# Substitutions in a minibinder against a Myxococcia DUF2202 protein

The surface that the binder covered on its target, a DUF2202 domain-containing protein from Myxococcia, was mostly helical, with hydrophobic side chains set among lysines, aspartates and small polar residues. The binder was a 71-residue minibinder with three helices. All structures and outcomes came from computational assessment of the interface, not from experiments.

Target sequence: MNTTHFRMFGLILLGGLWFTVSACGSPGTLTQEVQEAMKEALLDEYKAEATYNKIIAKFGPTDPFSNIMGAETKHSTSLEKMYDTYQLTPPDNPYKDDDSSLPDFASVKEACEGGVQAEIANIAIYDRWLKMELPDNIKTVFTSLRDASRDKHLPAFQKCAK

Starting binder: MEVDLDDFEKLFRQMKDEELEDFAEVVLNLLEIASEDYDGANYEKYRKEVKEKREILRAILDIVAERKKKK

Each mutant was made from the running best, initially the starting binder, and compared with it.

## I33→L

Binder I33, in helix 2, rested against target K74. With leucine there, predicted binding was about the same, and isoleucine stayed. L33 reached target A71 and H75 as well as K74, so the site seemed to accept either aliphatic shape.

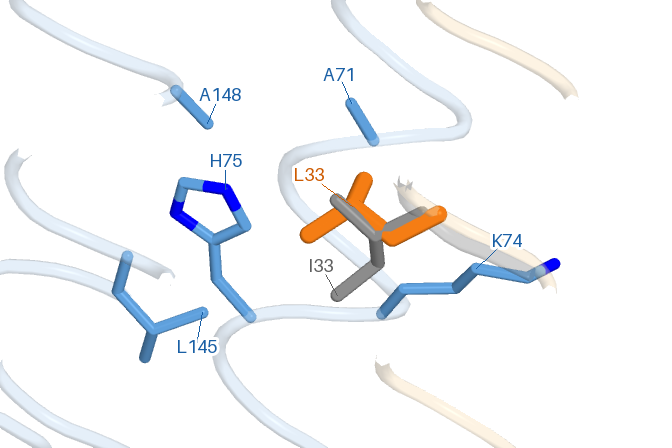
I33→L near target A71, K74 and H75, with the old binder overlaid on the new pose (old side chain gray, new orange, target blue). In every panel, a dashed line is a polar contact in that particular model; the discussion ignores those that don't recur across predictions.

## E19→Y

In helix 2, binder E19 touched target P27 and hydrogen-bonded to target Q87. The tyrosine mutant was predicted to bind far worse. Its ring lay against target S26, P27 and Q87, but that packing apparently could not replace the lost hydrogen bond.

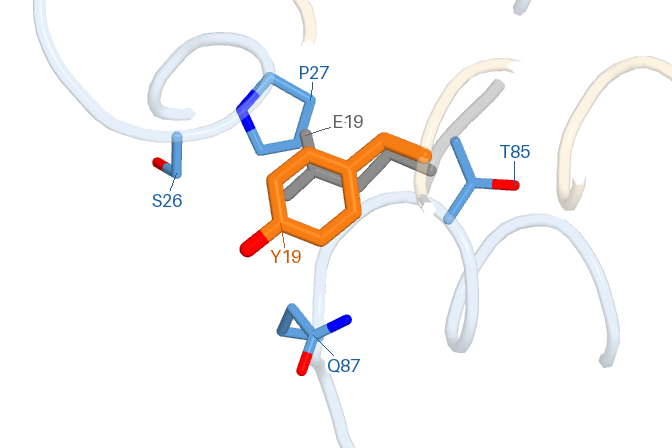
E19→Y beside target S26, P27, T85 and Q87.

## E19→D

Aspartate kept the charge of binder E19 while shortening the side chain that reached target Q87. The modelled interface deteriorated sharply. D19 touched target T85 instead, and several other contacts rearranged, suggesting that negative charge was insufficient without glutamate's reach.

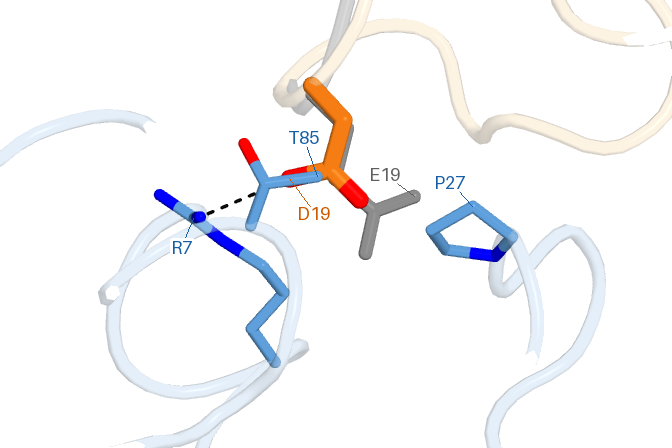
E19→D with target R7, P27 and T85, the old binder overlaid on the new pose.

## F8→W

Binder F8, in helix 1, lay against target D136 and N137. Tryptophan made little difference to predicted binding and was not kept. The larger ring retained those neighbours and added target T140, so there seemed to be room for bulk but little reward for it.

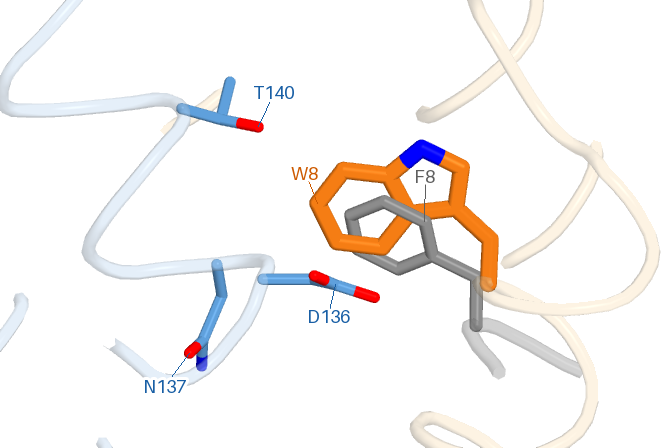
F8→W beside target D136, N137 and T140.

## E19→K

This substitution reversed the charge of binder E19, the partner of target P27 and Q87. The mutant was predicted to bind worse. K19 formed a salt bridge with target D84, hydrogen-bonded to its backbone and touched target T85, perhaps only partly compensating for the missing bond to Q87.

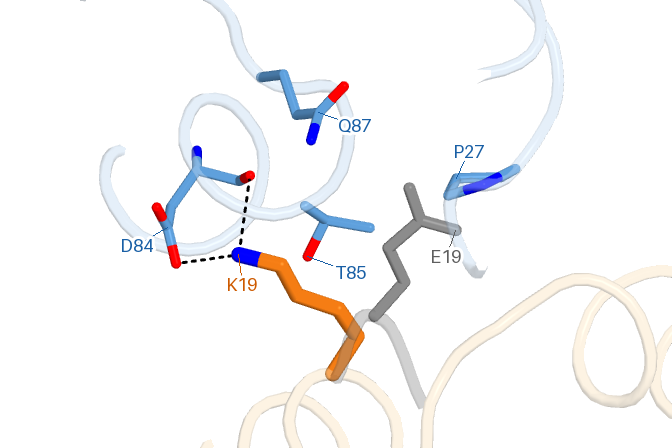
E19→K among target P27, D84, T85 and Q87.

## L30→S

Binder L30, midway along helix 2, sat against target V141 and S144. With serine, the modelled interface deteriorated greatly. The binder could not be placed reliably, so its new contacts were unknown, but a small polar group plausibly left a hydrophobic patch uncovered.

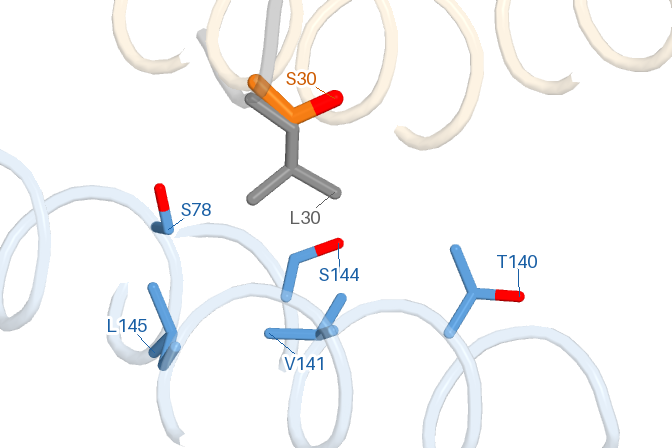
L30→S overlaid on the earlier pose, near target V141, S144 and L145.

## M1→E and F23→T

Binder M1, at the chain's start, touched target T143, while F23 in helix 2 lay against target M82 and N137. The double mutant was predicted to bind far worse and yielded no trustworthy arrangement. Lost aromatic packing was a possible cause, but neither substitution was tested alone.

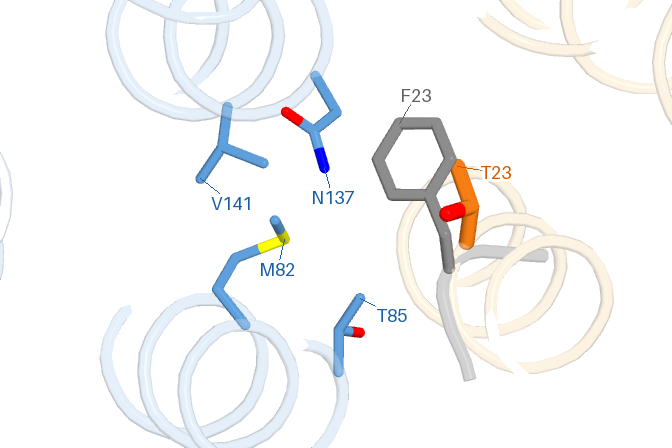
F23→T with target M82, T85, N137 and V141.

## D22→S

Binder D22, in helix 2, formed a salt bridge with target K81 and touched target D84 and T85. The modelled interface improved with serine, and this mutant became the running best. S22 hydrogen-bonded to the target backbone at K81 and T85, and to the T85 side chain. These bonds, perhaps with relief of repulsion from target D84, probably outweighed the lost salt bridge.

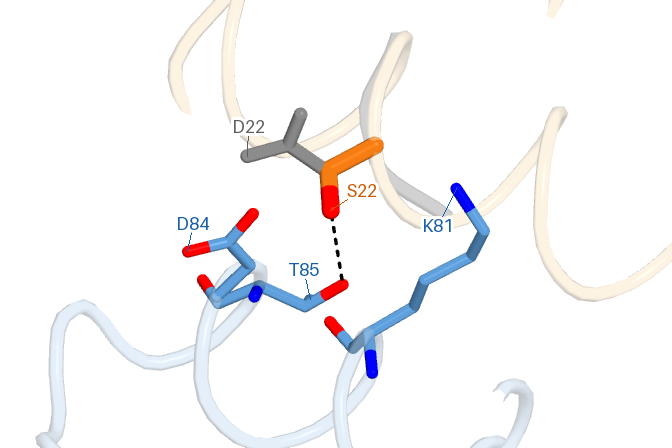
D22→S beside target K81, D84 and T85.

## Q14→F

In helix 1, binder Q14 touched target G25. Phenylalanine gave a mutant predicted to bind worse. The ring found no lasting partner on the target, so the substitution may have traded a modest contact for an exposed hydrophobic group.

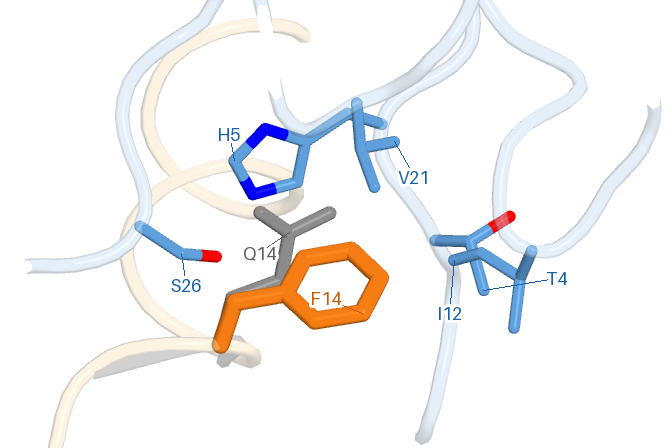
Q14→F with target T4, H5, I12, V21 and S26, the old binder overlaid on the new pose.

## E19→T

In the running best, binder E19 still hydrogen-bonded to target Q87. When threonine replaced it, the modelled interface deteriorated. T19 touched target T85, and binder S22 lost its bond to the backbone of target K81. Like tyrosine, aspartate and lysine, threonine failed to hydrogen-bond to Q87, which suggested a shared cause.

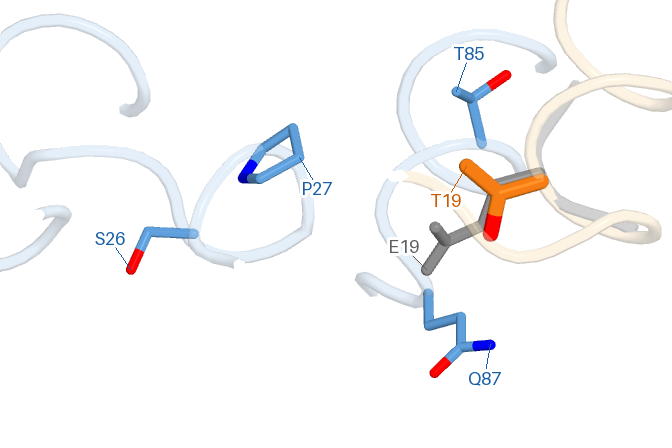
E19→T near target S26, P27, T85 and Q87.

## F8→N

Asparagine replaced the ring of binder F8, which contacted target D136 and N137. Predicted binding hardly moved, and the running best stood. N8 only grazed target D136, implying that the aromatic packing had contributed little.

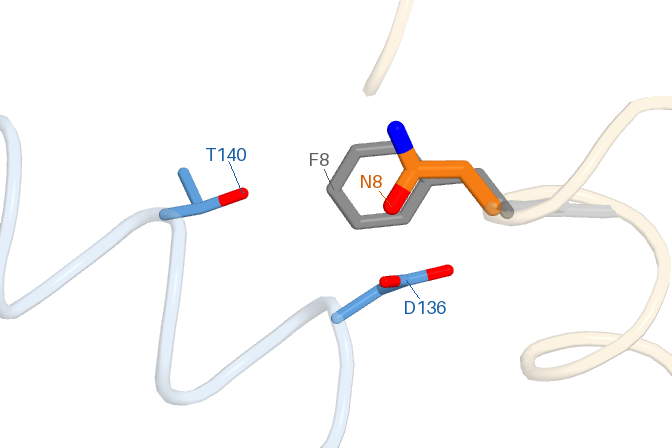
F8→N near target D136 and T140, the old binder overlaid on the new pose.

## E36→R and K53→R

Binder E36, in helix 2, formed a salt bridge with target K74; binder K53, in helix 3, touched target T140 and hydrogen-bonded to target S144. With both arginines, the modelled interface deteriorated severely, leaving no dependable pose. Repulsion between R36 and target K74 was plausible, although the effect of K53→R could not be separated from it.

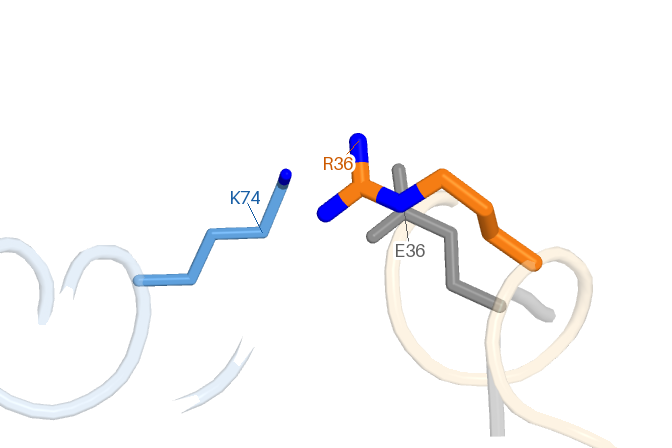
E36→R overlaid on the earlier pose, beside target K74.

## D7→R

Binder D7, in helix 1, sat close to another negative residue, target D136. The arginine mutant was predicted to bind better and became the running best, carrying S22 with it. R7 lay against D136 and formed a salt bridge, most likely turning repulsion into attraction, although binder S22 lost its bond to the backbone of target K81.

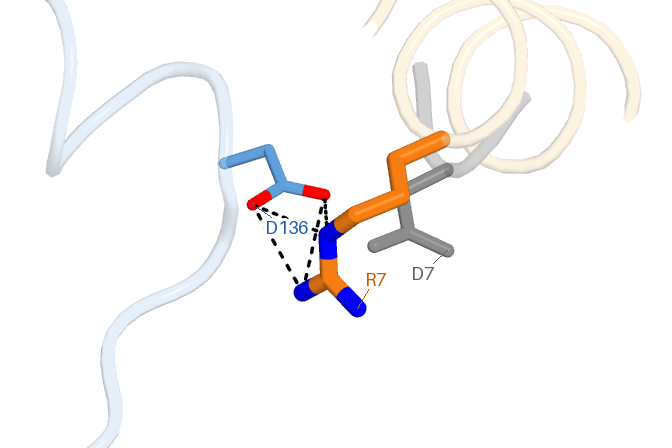
D7→R beside target D136.

## L30→F and E36→L

Binder L30 contacted target V141 and S144, while binder E36 paired with target K74 and hydrogen-bonded through its backbone to target K152. Changing both produced a mutant predicted to bind far worse, with an uncertain placement. Crowding by the ring, loss of the salt bridge, or both could have been responsible.

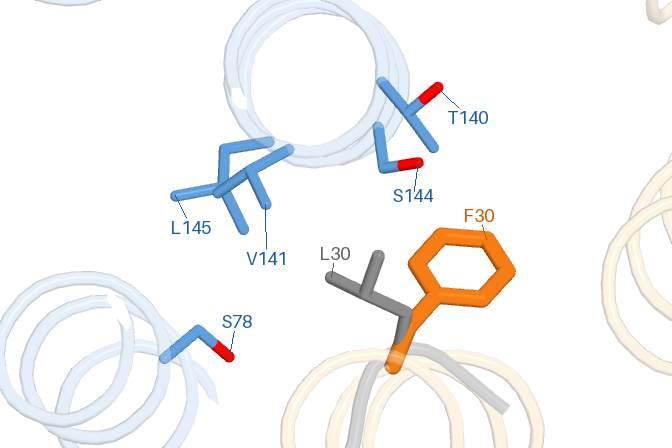
L30→F overlaid on the earlier pose, near target V141, S144 and L145.

## F8→N and M15→F

Binder F8 rested on target D136 and N137, and binder M15, in the loop after helix 1, only brushed target T85 and N137. The modelled interface improved, and both substitutions joined the running best. N8 made only faint contact, whereas F15 settled against target T85 and Y86. Binder L11 also reached target P135, and S22 regained its bond to the backbone of target K81. Because F8→N alone had been neutral, the new ring was the likelier contributor, though M15→F was never tested separately.

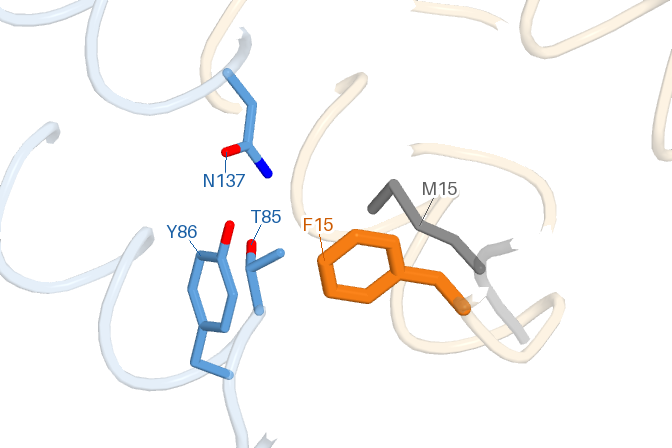
M15→F with target T85, Y86 and N137.

## I33→R

Arginine replaced binder I33, the hydrophobic neighbour of target K74. This mutant was predicted to bind far worse. No reliable pose emerged, but a long, positive side chain probably suited the space beside a lysine poorly, whereas uncharged leucine had been tolerated.

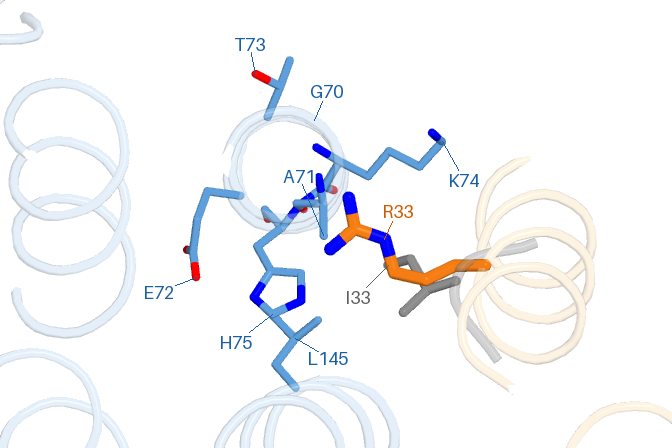
I33→R overlaid on the earlier pose, near target A71, K74, H75 and L145.

## D37→E

Binder D37, late in helix 2, touched target K152. Lengthening it to glutamate left the modelled interface about as good as before, so aspartate remained. E37 kept that contact and added a hydrogen bond to target H153; the contacts did not explain why this brought no gain.

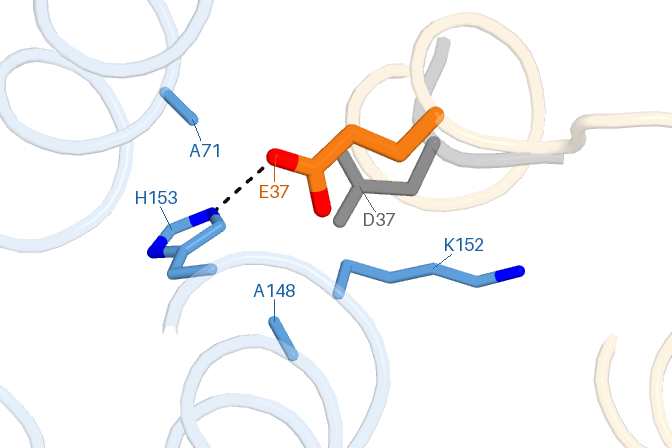
D37→E near target A148, K152 and H153.

## The final design

The overall best carried D7→R, F8→N, M15→F and D22→S. It was predicted to bind far better than the starting binder, and its interface was modelled with confidence.

Final binder: MEVDLDRNEKLFRQFKDEELESFAEVVLNLLEIASEDYDGANYEKYRKEVKEKREILRAILDIVAERKKKK

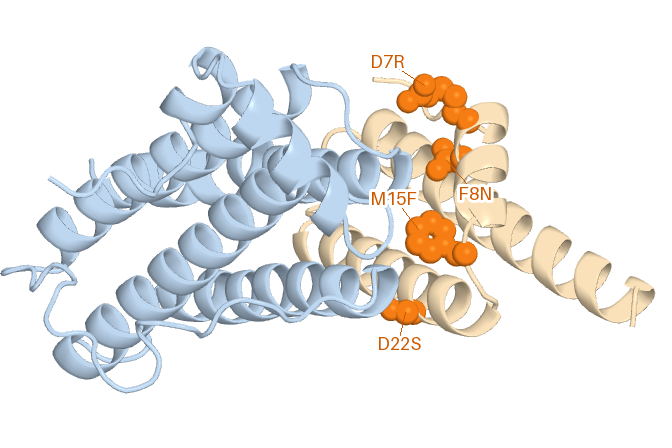
The final complex, with the target pale blue, the binder pale orange and the side chains that differ from the start as orange spheres.

## What the predictions favored

Binder helix 2 carried much of the modelled interface. The predictions favored glutamate at binder position 19, long enough to hydrogen-bond to target Q87, and a small hydroxyl side chain at 22, facing target K81 and T85. They favored leucine at binder position 30 against target V141, and isoleucine or leucine at 33 beside target K74. Binder F23, E36 and K53 also looked worth keeping, though that evidence came only from double mutants.

Outside that helix, the predictions favored a positive charge at binder position 7, opposite target D136, and probably an aromatic ring at 15, against target T85 and Y86. Binder position 8 accepted both large and small residues. The choices to avoid in the binder were replacing E19, shrinking L30 to a polar residue, putting phenylalanine at 14 and bringing positive charge near target K74.